# Reshaping a nanobody's loops against an ArsR/SmtB regulator

The starting design is a 117-residue nanobody that sets all three CDR loops against a mostly helical face of its target, an ArsR/SmtB family metalloregulator from Pelagibacterium. Nothing here was tested at the bench: the structures and all effects on binding are a model's predictions.

Target sequence: MTEIGVIGANSVVSTQDRNSVIFTAISDPHRRAIVERLARNGPMTVGELSTPFAISAPAISRHLKVLEAAGVVRRTVDRQWRVCQLELAGLRQVRSWLETVLTAND

Starting nanobody: QVQLQESGGGLVQPGGSLRLSCAASGSVFSIVLTGWYRQAPGKQRELVAAINVVDRKNYADSVKGRFTISRDNAKNTVYLQMNSLKPEDTAVYYCTALNALTALDYWGQGTQVTVSS

Here is the predicted structure of the unmutated complex.
């Protein structure tokens, strides 16, 4: 109610959709593992990210497509290699929302 | 469950313009990539344009400079503005959406675009 009670039309849906997109993108354990590896190691090629997972290479590629589409990962060129790296803006938005919820009882 | 409804196809003369629309309904909050594929008679389906949630856009080389993809989040609608149309652009155009929850692509029924004198 409070999130949409004063706003005309559809702008509130847009904000919630952004958080929902990020949460959905990282809801899968394999996608979280990919994010964690990129956080630890910096940019990595798709080949490097595919090993050593217990799932198939096509499944890893589909997970990367979801992460890239959600704006959590982007593909860039590091020298001559195509690499995946984290984009932090969406994750920081979710962190900010969590911080708001967690500090509401202070 | 995502339903995609295309509109805006039709017959147009070479050099003309069309704007395709794709309205998404159902569980739209998980859509992370929306775009357009086309299939001409006797050819394989090919990507035309796509746009993700942070407005990063990709285009096929054959349409760069002539086609523009855009999104209206308030209407859950994606548009393809097609300018300087050529007979080679004649195809059925399909709207697609990637759902992050299922990791599956959803497809519309297609809309015919015909570029002919």

Numbering runs sequentially along each chain, without an antibody scheme. In CDR1, Val32 rests on target Ala69 and Ala70. In CDR2, Asn52 touches target Ala69 and hydrogen-bonds to the backbone of Glu68, Val53 meets Val21 and Ala70, Val54 meets Gly71, and Arg56 forms a salt bridge with Glu87. In CDR3, Leu98 lies against target Lys65 and Val66, Ala100 makes a backbone hydrogen bond to Arg31, Leu101 touches Thr24, and Asp105 pairs with Lys65.

Every change is in the nanobody, and each mutant is built on and compared with the running best, initially this design.

## Arg56 to Tyr

Arg56 in CDR2 pairs with target Glu87 but also lies near the like charge of Arg74. With tyrosine there, the mutant ranks lower. The model cannot place it confidently, so there are no new contacts to read. The salt bridge is probably worth more than the repulsion costs.

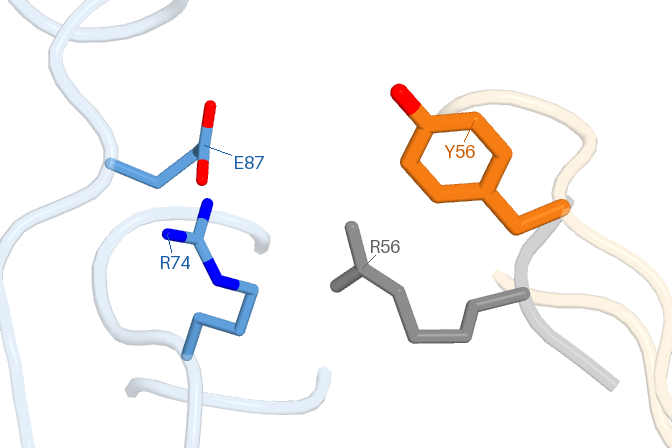
Arg56 to Tyr near target Arg74 and Glu87, with the old side chain gray, the new one orange and target residues blue. Throughout, dashed lines are the polar contacts of just the one model drawn; a bond that most other predictions lack is treated as absent in the text.

## Asn52 to Thr and Asn99 to Asp

Asn52 in CDR2 touches target Ala69 and bonds to the Glu68 backbone, while Asn99 in CDR3 has no stable partner. By the model, this pair is more likely to bind, and it becomes the running best. Thr52 keeps Ala69 but gives up the hydrogen bond, Asp99 stays out of contact, and the binder's Val32 and Val53 both leave target Ala70. These losses do not explain the gain, and this mutant cannot separate the changes.

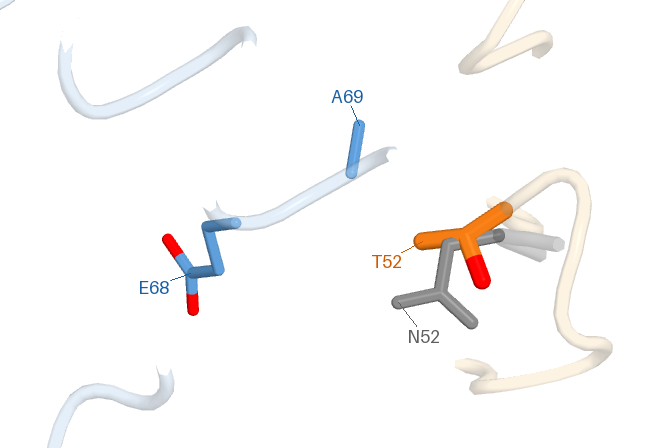
Asn52 to Thr beside target Glu68 and Ala69.

## Val32 to Phe

Val32 in CDR1 now touches only target Ala69. Phenylalanine ranks higher and is carried forward. The pose shifts, and the ring settles against target Val21, Thr24, Ala25, Val66 and Ala70. The binder's Val54 gains Arg18 and Ala70, and its Ala103 gains Arg62, although its Leu101 leaves Thr24. These small helical side chains around the ring form a largely nonpolar patch, which it presumably covers better than valine can.

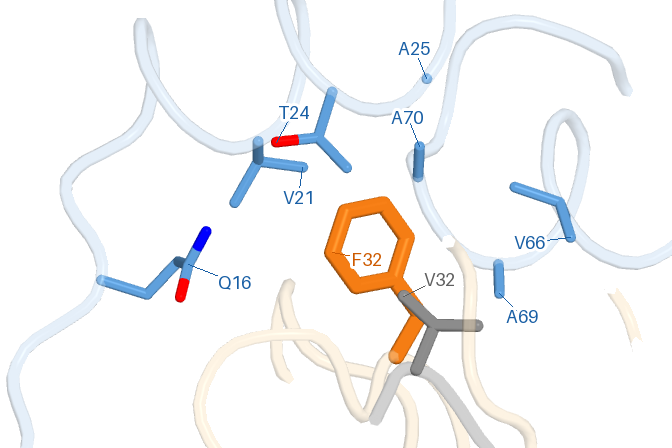
Val32 to Phe among target Val21, Thr24, Ala25, Val66, Ala69 and Ala70.

## Phe29 to Leu, Leu98 to Ser and Ala103 to Lys

Phe29 in CDR1 touches target Ser14; in CDR3, Leu98 lies on Lys65 and Val66, and Ala103 on Arg62. The triple mutant is far less likely to bind, by the model, and has no reliable pose. Serine would remove nonpolar packing and lysine would bring positive charge toward Arg62, but neither suspect is tested alone.

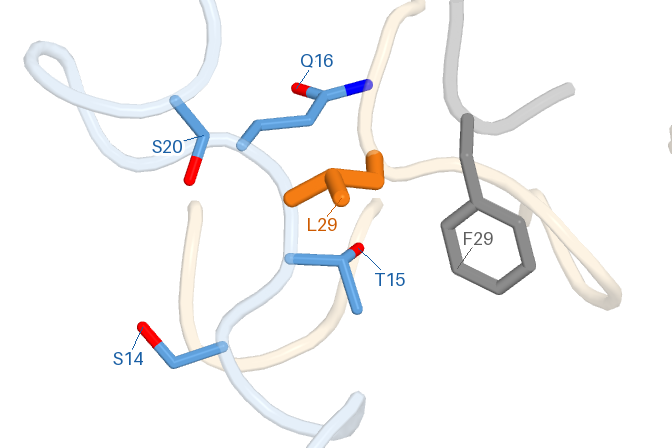
Phe29 to Leu near target Ser14, Thr15, Gln16 and Ser20.

## Thr52 to Asn

This reversion replaces a CDR2 threonine that rests on target Ala69. It ranks lower. The bond to the Glu68 backbone returns, and the binder's Val53 gains Ala70 and a backbone hydrogen bond with Ala69. But the pose shifts, and Phe32 trades target Thr24, Ala25 and Val66 for Ala69. I infer that threonine permits a better seat for the ring, which outweighs the extra hydrogen bonds.

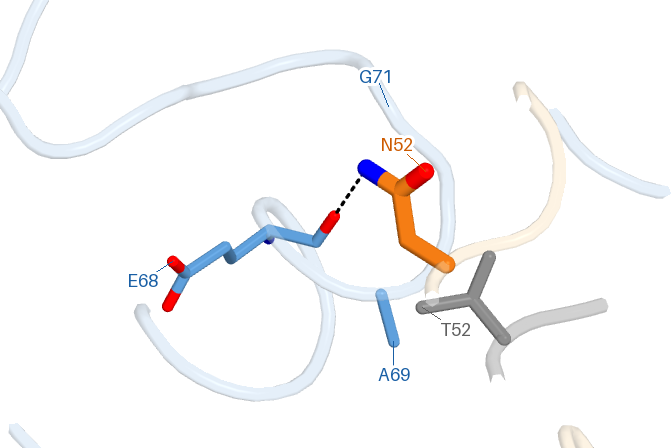
Thr52 to Asn beside target Glu68, Ala69 and Gly71.

## Leu104 to Phe

Leu104 in CDR3 leans on target Arg62. Swapping in phenylalanine leaves the ranking about where it was, so leucine stays. The ring finds no lasting contact, suggesting that the leucine's contribution is small.

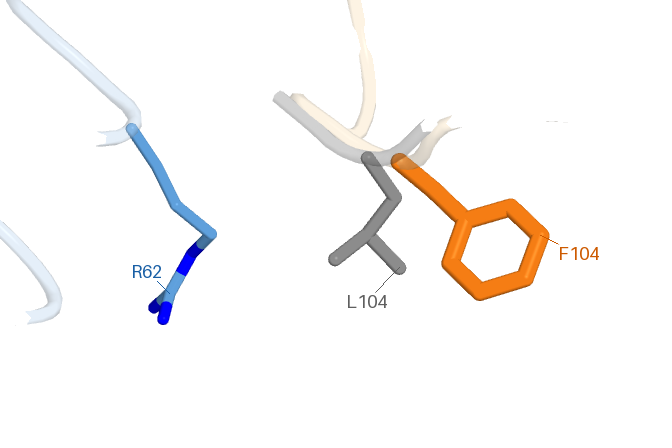
Leu104 to Phe near target Arg62.

## Phe29 to Gly, Phe32 to Val and Thr52 to Asn

In CDR1, Phe29 touches target Ser14 and Phe32 covers the nonpolar patch; in CDR2, Thr52 meets Ala69. Together these changes rank far lower. In a shifted pose, Gly29 only grazes target Val21, Val32 retreats to Ala69 and Ala70, and Asn52 bonds to the Glu68 backbone. The binder's Val53 and Leu101 gain contacts, while Val54 loses Arg18 and Ala70. Uncovering the patch probably hurts, and glycine may also loosen CDR1.

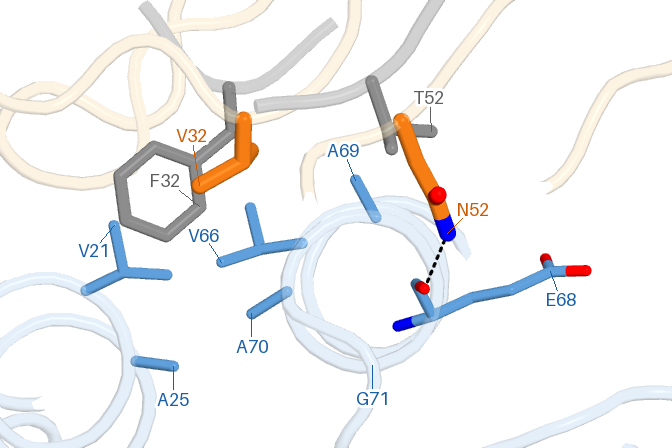
Phe32 to Val and Thr52 to Asn, with target Val21, Ala25, Val66, Glu68, Ala69 and Ala70.

## Ala103 to Thr

Ala103 in CDR3 sits against target Arg62. The model finds the threonine mutant more likely to bind, making it the running best. Thr103 hydrogen-bonds to Arg62 and packs against both it and Val66, while the binder's Val54 lets go of Arg18. Having both a hydroxyl and a methyl group, threonine seems well matched to a spot where charged and nonpolar surfaces meet.

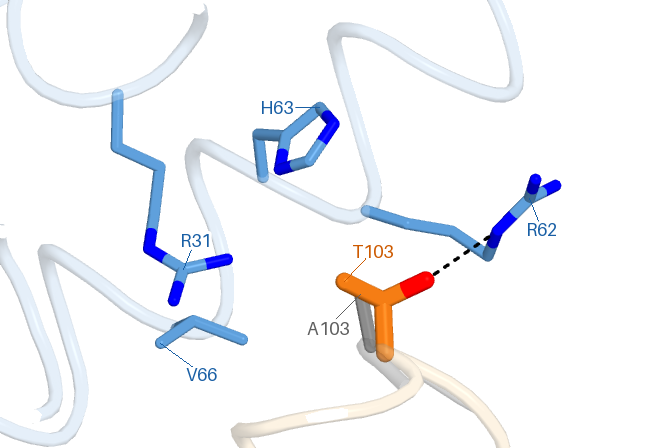
Ala103 to Thr among target Arg31, Arg62, His63 and Val66.

## Ile51 to Val

Ile51 in CDR2 makes no consistent contact with the target. Valine ranks about the same and is not kept. It too stays clear of the target, so the missing methyl group apparently matters little.

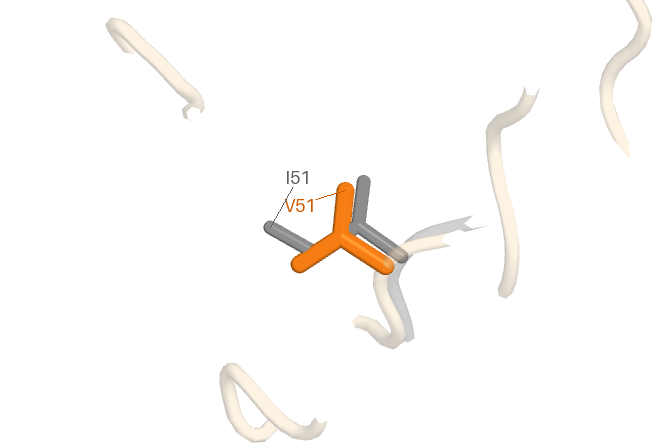
Ile51 to Val, with no target residue close enough to be drawn.

## Ala100 to Ser

Ala100 in CDR3 touches target Val66 and makes a backbone hydrogen bond to Arg31. Serine makes the nanobody less likely to bind, by the model. The Val66 contact survives, but the hydrogen bond goes. Since that bond comes from the main chain, the hydroxyl may act indirectly, by nudging the loop.

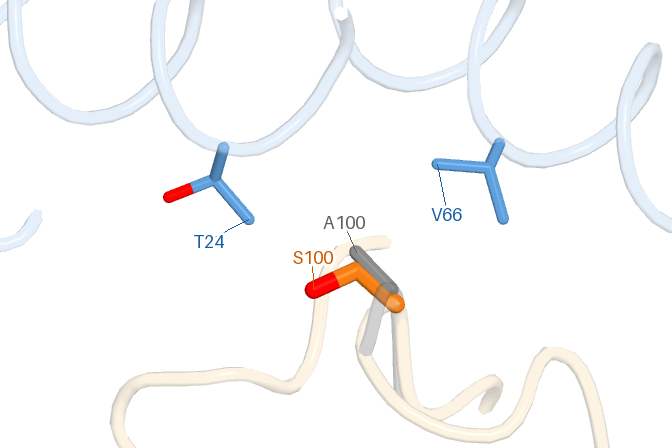
Ala100 to Ser near target Thr24 and Val66.

## Leu33 to Glu and Ile51 to Val

Leu33 in CDR1 just brushes target Lys65 and Ala69, and Ile51 in CDR2 has no regular partner. This mutant falls far down the ranking, with no dependable pose. Val51 alone was neutral, which points to the glutamate in this setting or to the combination. No contacts are available to say why.

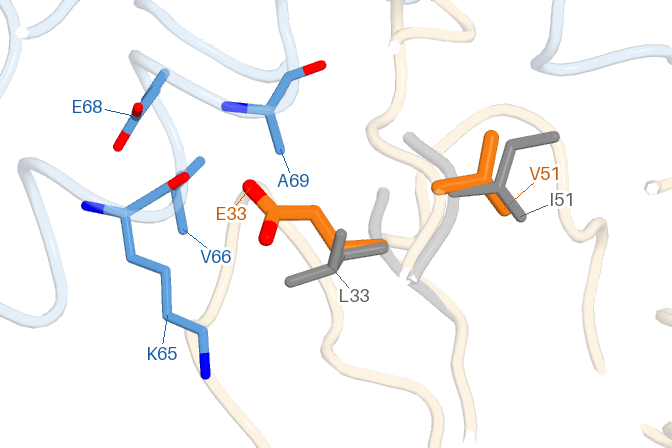
Leu33 to Glu and Ile51 to Val, laid onto the earlier design's pose near target Lys65, Val66, Glu68 and Ala69.

## Phe32 to Leu

Phe32 in CDR1 spans target Val21, Thr24, Ala25, Val66 and Ala70. By the model, the leucine mutant is much less likely to bind. Leu32 reaches only Ala70; the binder's Val54 loses Ala70, and its Thr103 loses Arg62, hydrogen bond included. Hydrophobicity alone seems insufficient: the side chain probably needs reach across the patch, which may also steady the other loops.

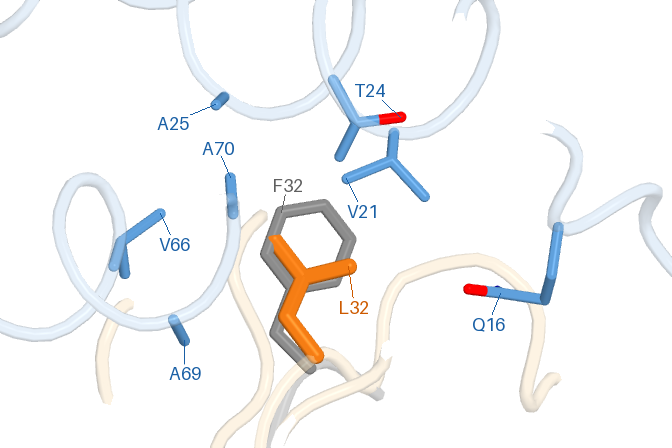
Phe32 to Leu among target Val21, Thr24, Ala25, Val66 and Ala70.

## Phe29 to Ile and Ile31 to Gln

In the running best, Phe29 no longer holds a steady contact, and its CDR1 neighbor Ile31 barely reaches target Gln16. The pair ranks far lower and yields no trustworthy pose. Such faint contacts cannot explain the drop. One or both changes may disturb the loop that presents Phe32.

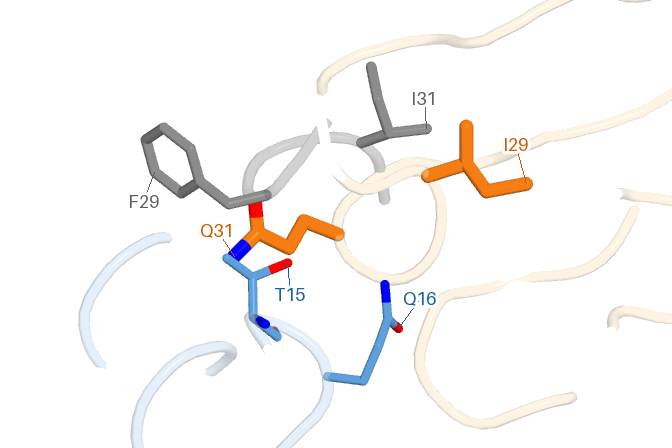
Ile31 to Gln and Phe29 to Ile, laid onto the earlier design's pose near target Thr15 and Gln16.

## Phe29 to Tyr and Phe32 to Met

Both changes are in CDR1, where Phe29 has no firm partner and Phe32 covers the nonpolar patch. The ranking hardly moves, and neither is adopted. Tyr29 skims target Thr24, Met32 keeps Val21 and Thr24, and the binder's Thr103 gains His63. Long, flexible methionine may reach where leucine does not, though the tyrosine could be compensating.

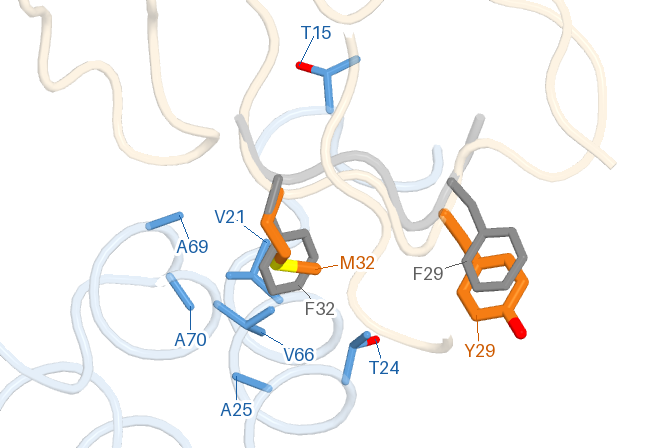
Phe32 to Met and Phe29 to Tyr, with target Thr15, Val21, Thr24, Ala25, Val66 and Ala70.

## Phe29 to Glu

Here Phe29, lacking a stable target contact, is changed alone. Glutamate is about as likely to bind, by the model, and the running best stands. It finds no partner either. Tolerance of so different a side chain suggests that this CDR1 position contributes little directly.

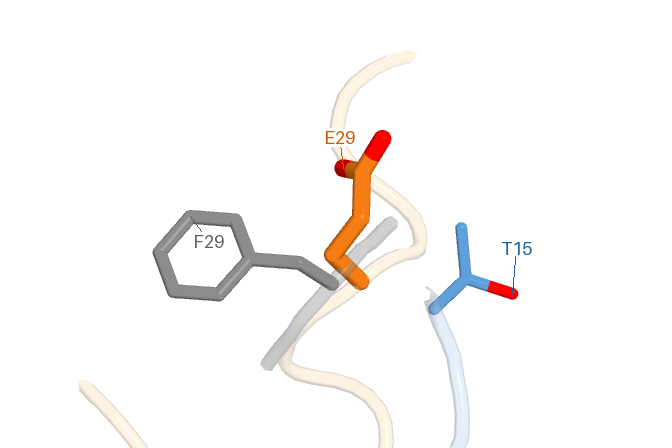
Phe29 to Glu near target Thr15.

## Leu104 to Glu

Leu104 in CDR3 now only grazes target Arg62. The glutamate mutant ranks roughly level and is set aside. No salt bridge forms, nor any other steady contact. An opposite charge nearby apparently offers little unless the geometry brings the groups together.

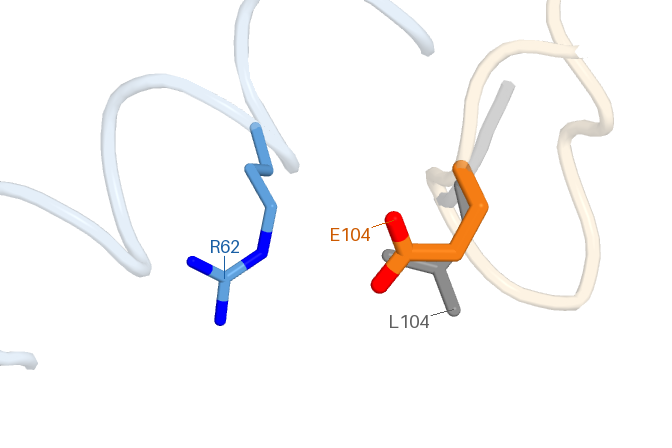
Leu104 to Glu near target Arg62.

## Thr52 to Arg and Asp105 to Ile

Thr52 in CDR2 rests on target Ala69, and Asp105 in CDR3 pairs with Lys65. The model rates the double mutant far less likely to bind and cannot settle on a pose. Arginine may be too bulky against the helix, and isoleucine cannot make the salt bridge; either could be responsible.

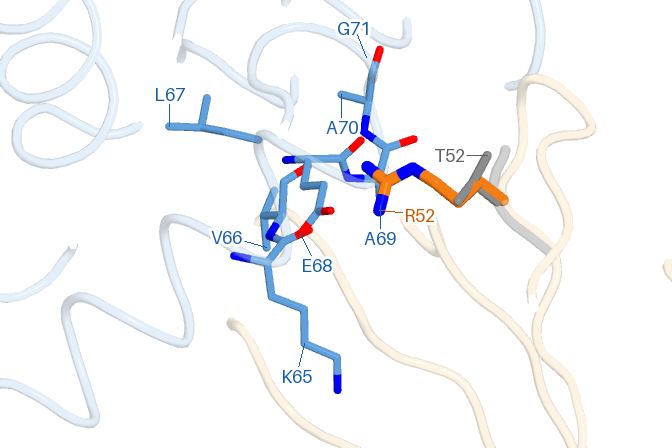
Thr52 to Arg, laid onto the earlier design's pose beside the target stretch from Lys65 to Gly71.

## Phe32 to Val, Lys57 to Ile and Thr103 to Ala

Phe32 covers the nonpolar patch, Lys57 in CDR2 has no steady partner, and Thr103 bonds to target Arg62. This combination ranks lower. Val32 reaches just Ala69 and Ala70, Ile57 stays out of contact, and Ala103 only skims Arg31, Arg62 and Val66. The binder's Leu101 regains Thr24, but its Val54 and Ala100 lose Ala70 and Val66, respectively. Undoing two earlier gains plausibly accounts for the decline; the isoleucine's effect is unknown.

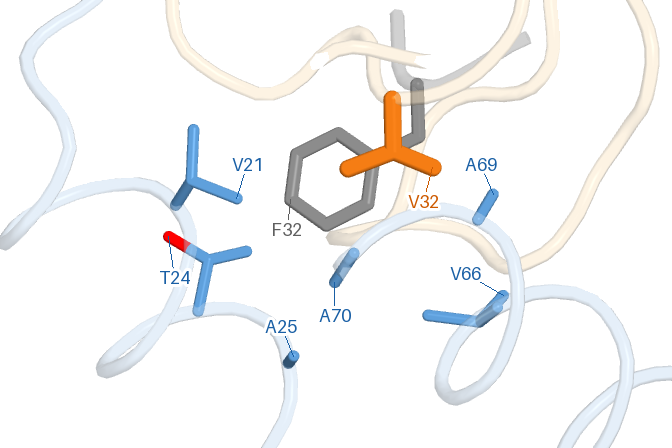
Phe32 to Val among target Val21, Thr24, Ala25, Val66, Ala69 and Ala70.

## Phe29 to Leu, Ser30 to Tyr and Leu33 to Glu

Within CDR1, Phe29 and Ser30 have no stable contacts, and Leu33 brushes target Lys65 and Ala69. The mutant ranks higher and takes over as the running best. The pose shifts and Tyr30 packs against target Thr24, while Leu29 remains unengaged and Glu33 barely meets Lys65 and Ala69. The binder's Phe32 loses Ala25, and its Ala100 loses Val66. Tyrosine may extend coverage of the patch, but no mutant isolates it. Leu29 and Glu33 each appeared in a much poorer mutant, so their company seems to matter.

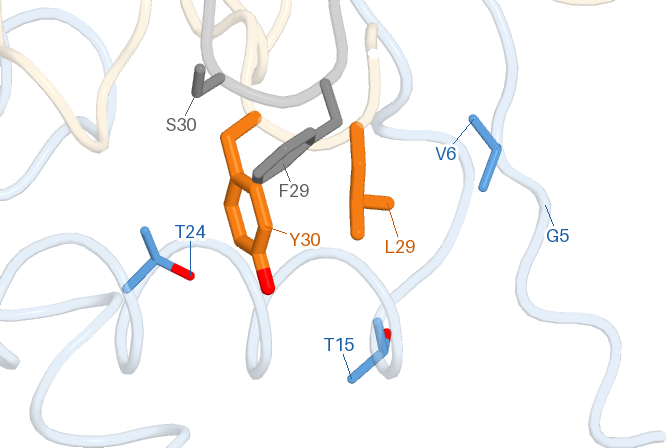
Phe29 to Leu and Ser30 to Tyr, with target Gly5, Val6, Thr15 and Thr24.

## The resulting design

That last mutant is the overall best, carrying Leu29, Tyr30, Phe32, Glu33, Thr52, Asp99 and Thr103. It ranks far above the start, although the model is only moderately confident of its interface.

Final nanobody: QVQLQESGGGLVQPGGSLRLSCAASGSVLYIFETGWYRQAPGKQRELVAAITVVDRKNYADSVKGRFTISRDNAKNTVYLQMNSLKPEDTAVYYCTALDALTTLDYWGQGTQVTVSS

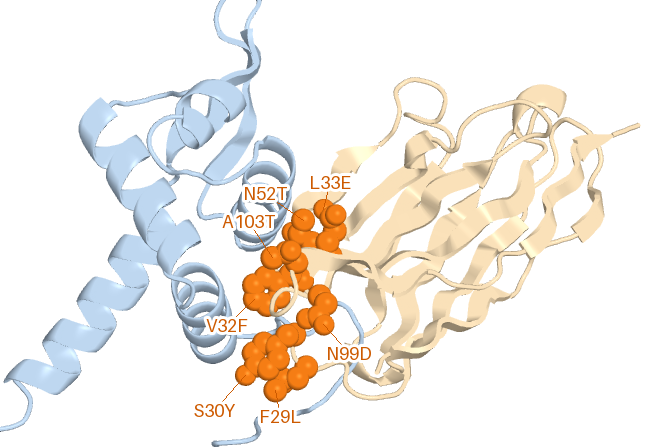
The final complex, with the target pale blue, the binder pale orange and side chains that differ from the start as orange spheres.

## What this target wants

The predictions favor a large nonpolar side chain at binder position 32, spanning target Val21, Thr24, Val66 and Ala70. Phenylalanine does best, methionine holds level alongside Tyr29, and valine and leucine fall short. Around it, the best design places Tyr30 on target Thr24, Val53 on Val21, Val54 on Ala70 and Leu98 on Lys65 and Val66, though none is tested alone.

They also favor threonine at binder position 52, against target Ala69, and at 103, where it bonds to Arg62 and touches Val66. The salt bridges from binder Arg56 to target Glu87 and from binder Asp105 to target Lys65 look worth keeping, with more direct evidence for the first.

The model disfavors Tyr56, Ser100 and a return to Asn52, whose extra hydrogen bonds come at the expense of Phe32's packing. Single changes tried at binder positions 29, 51 and 104 make little difference, but a light contact is no guarantee of safety: some combinations involving positions 31 and 33 lose the predicted pose altogether.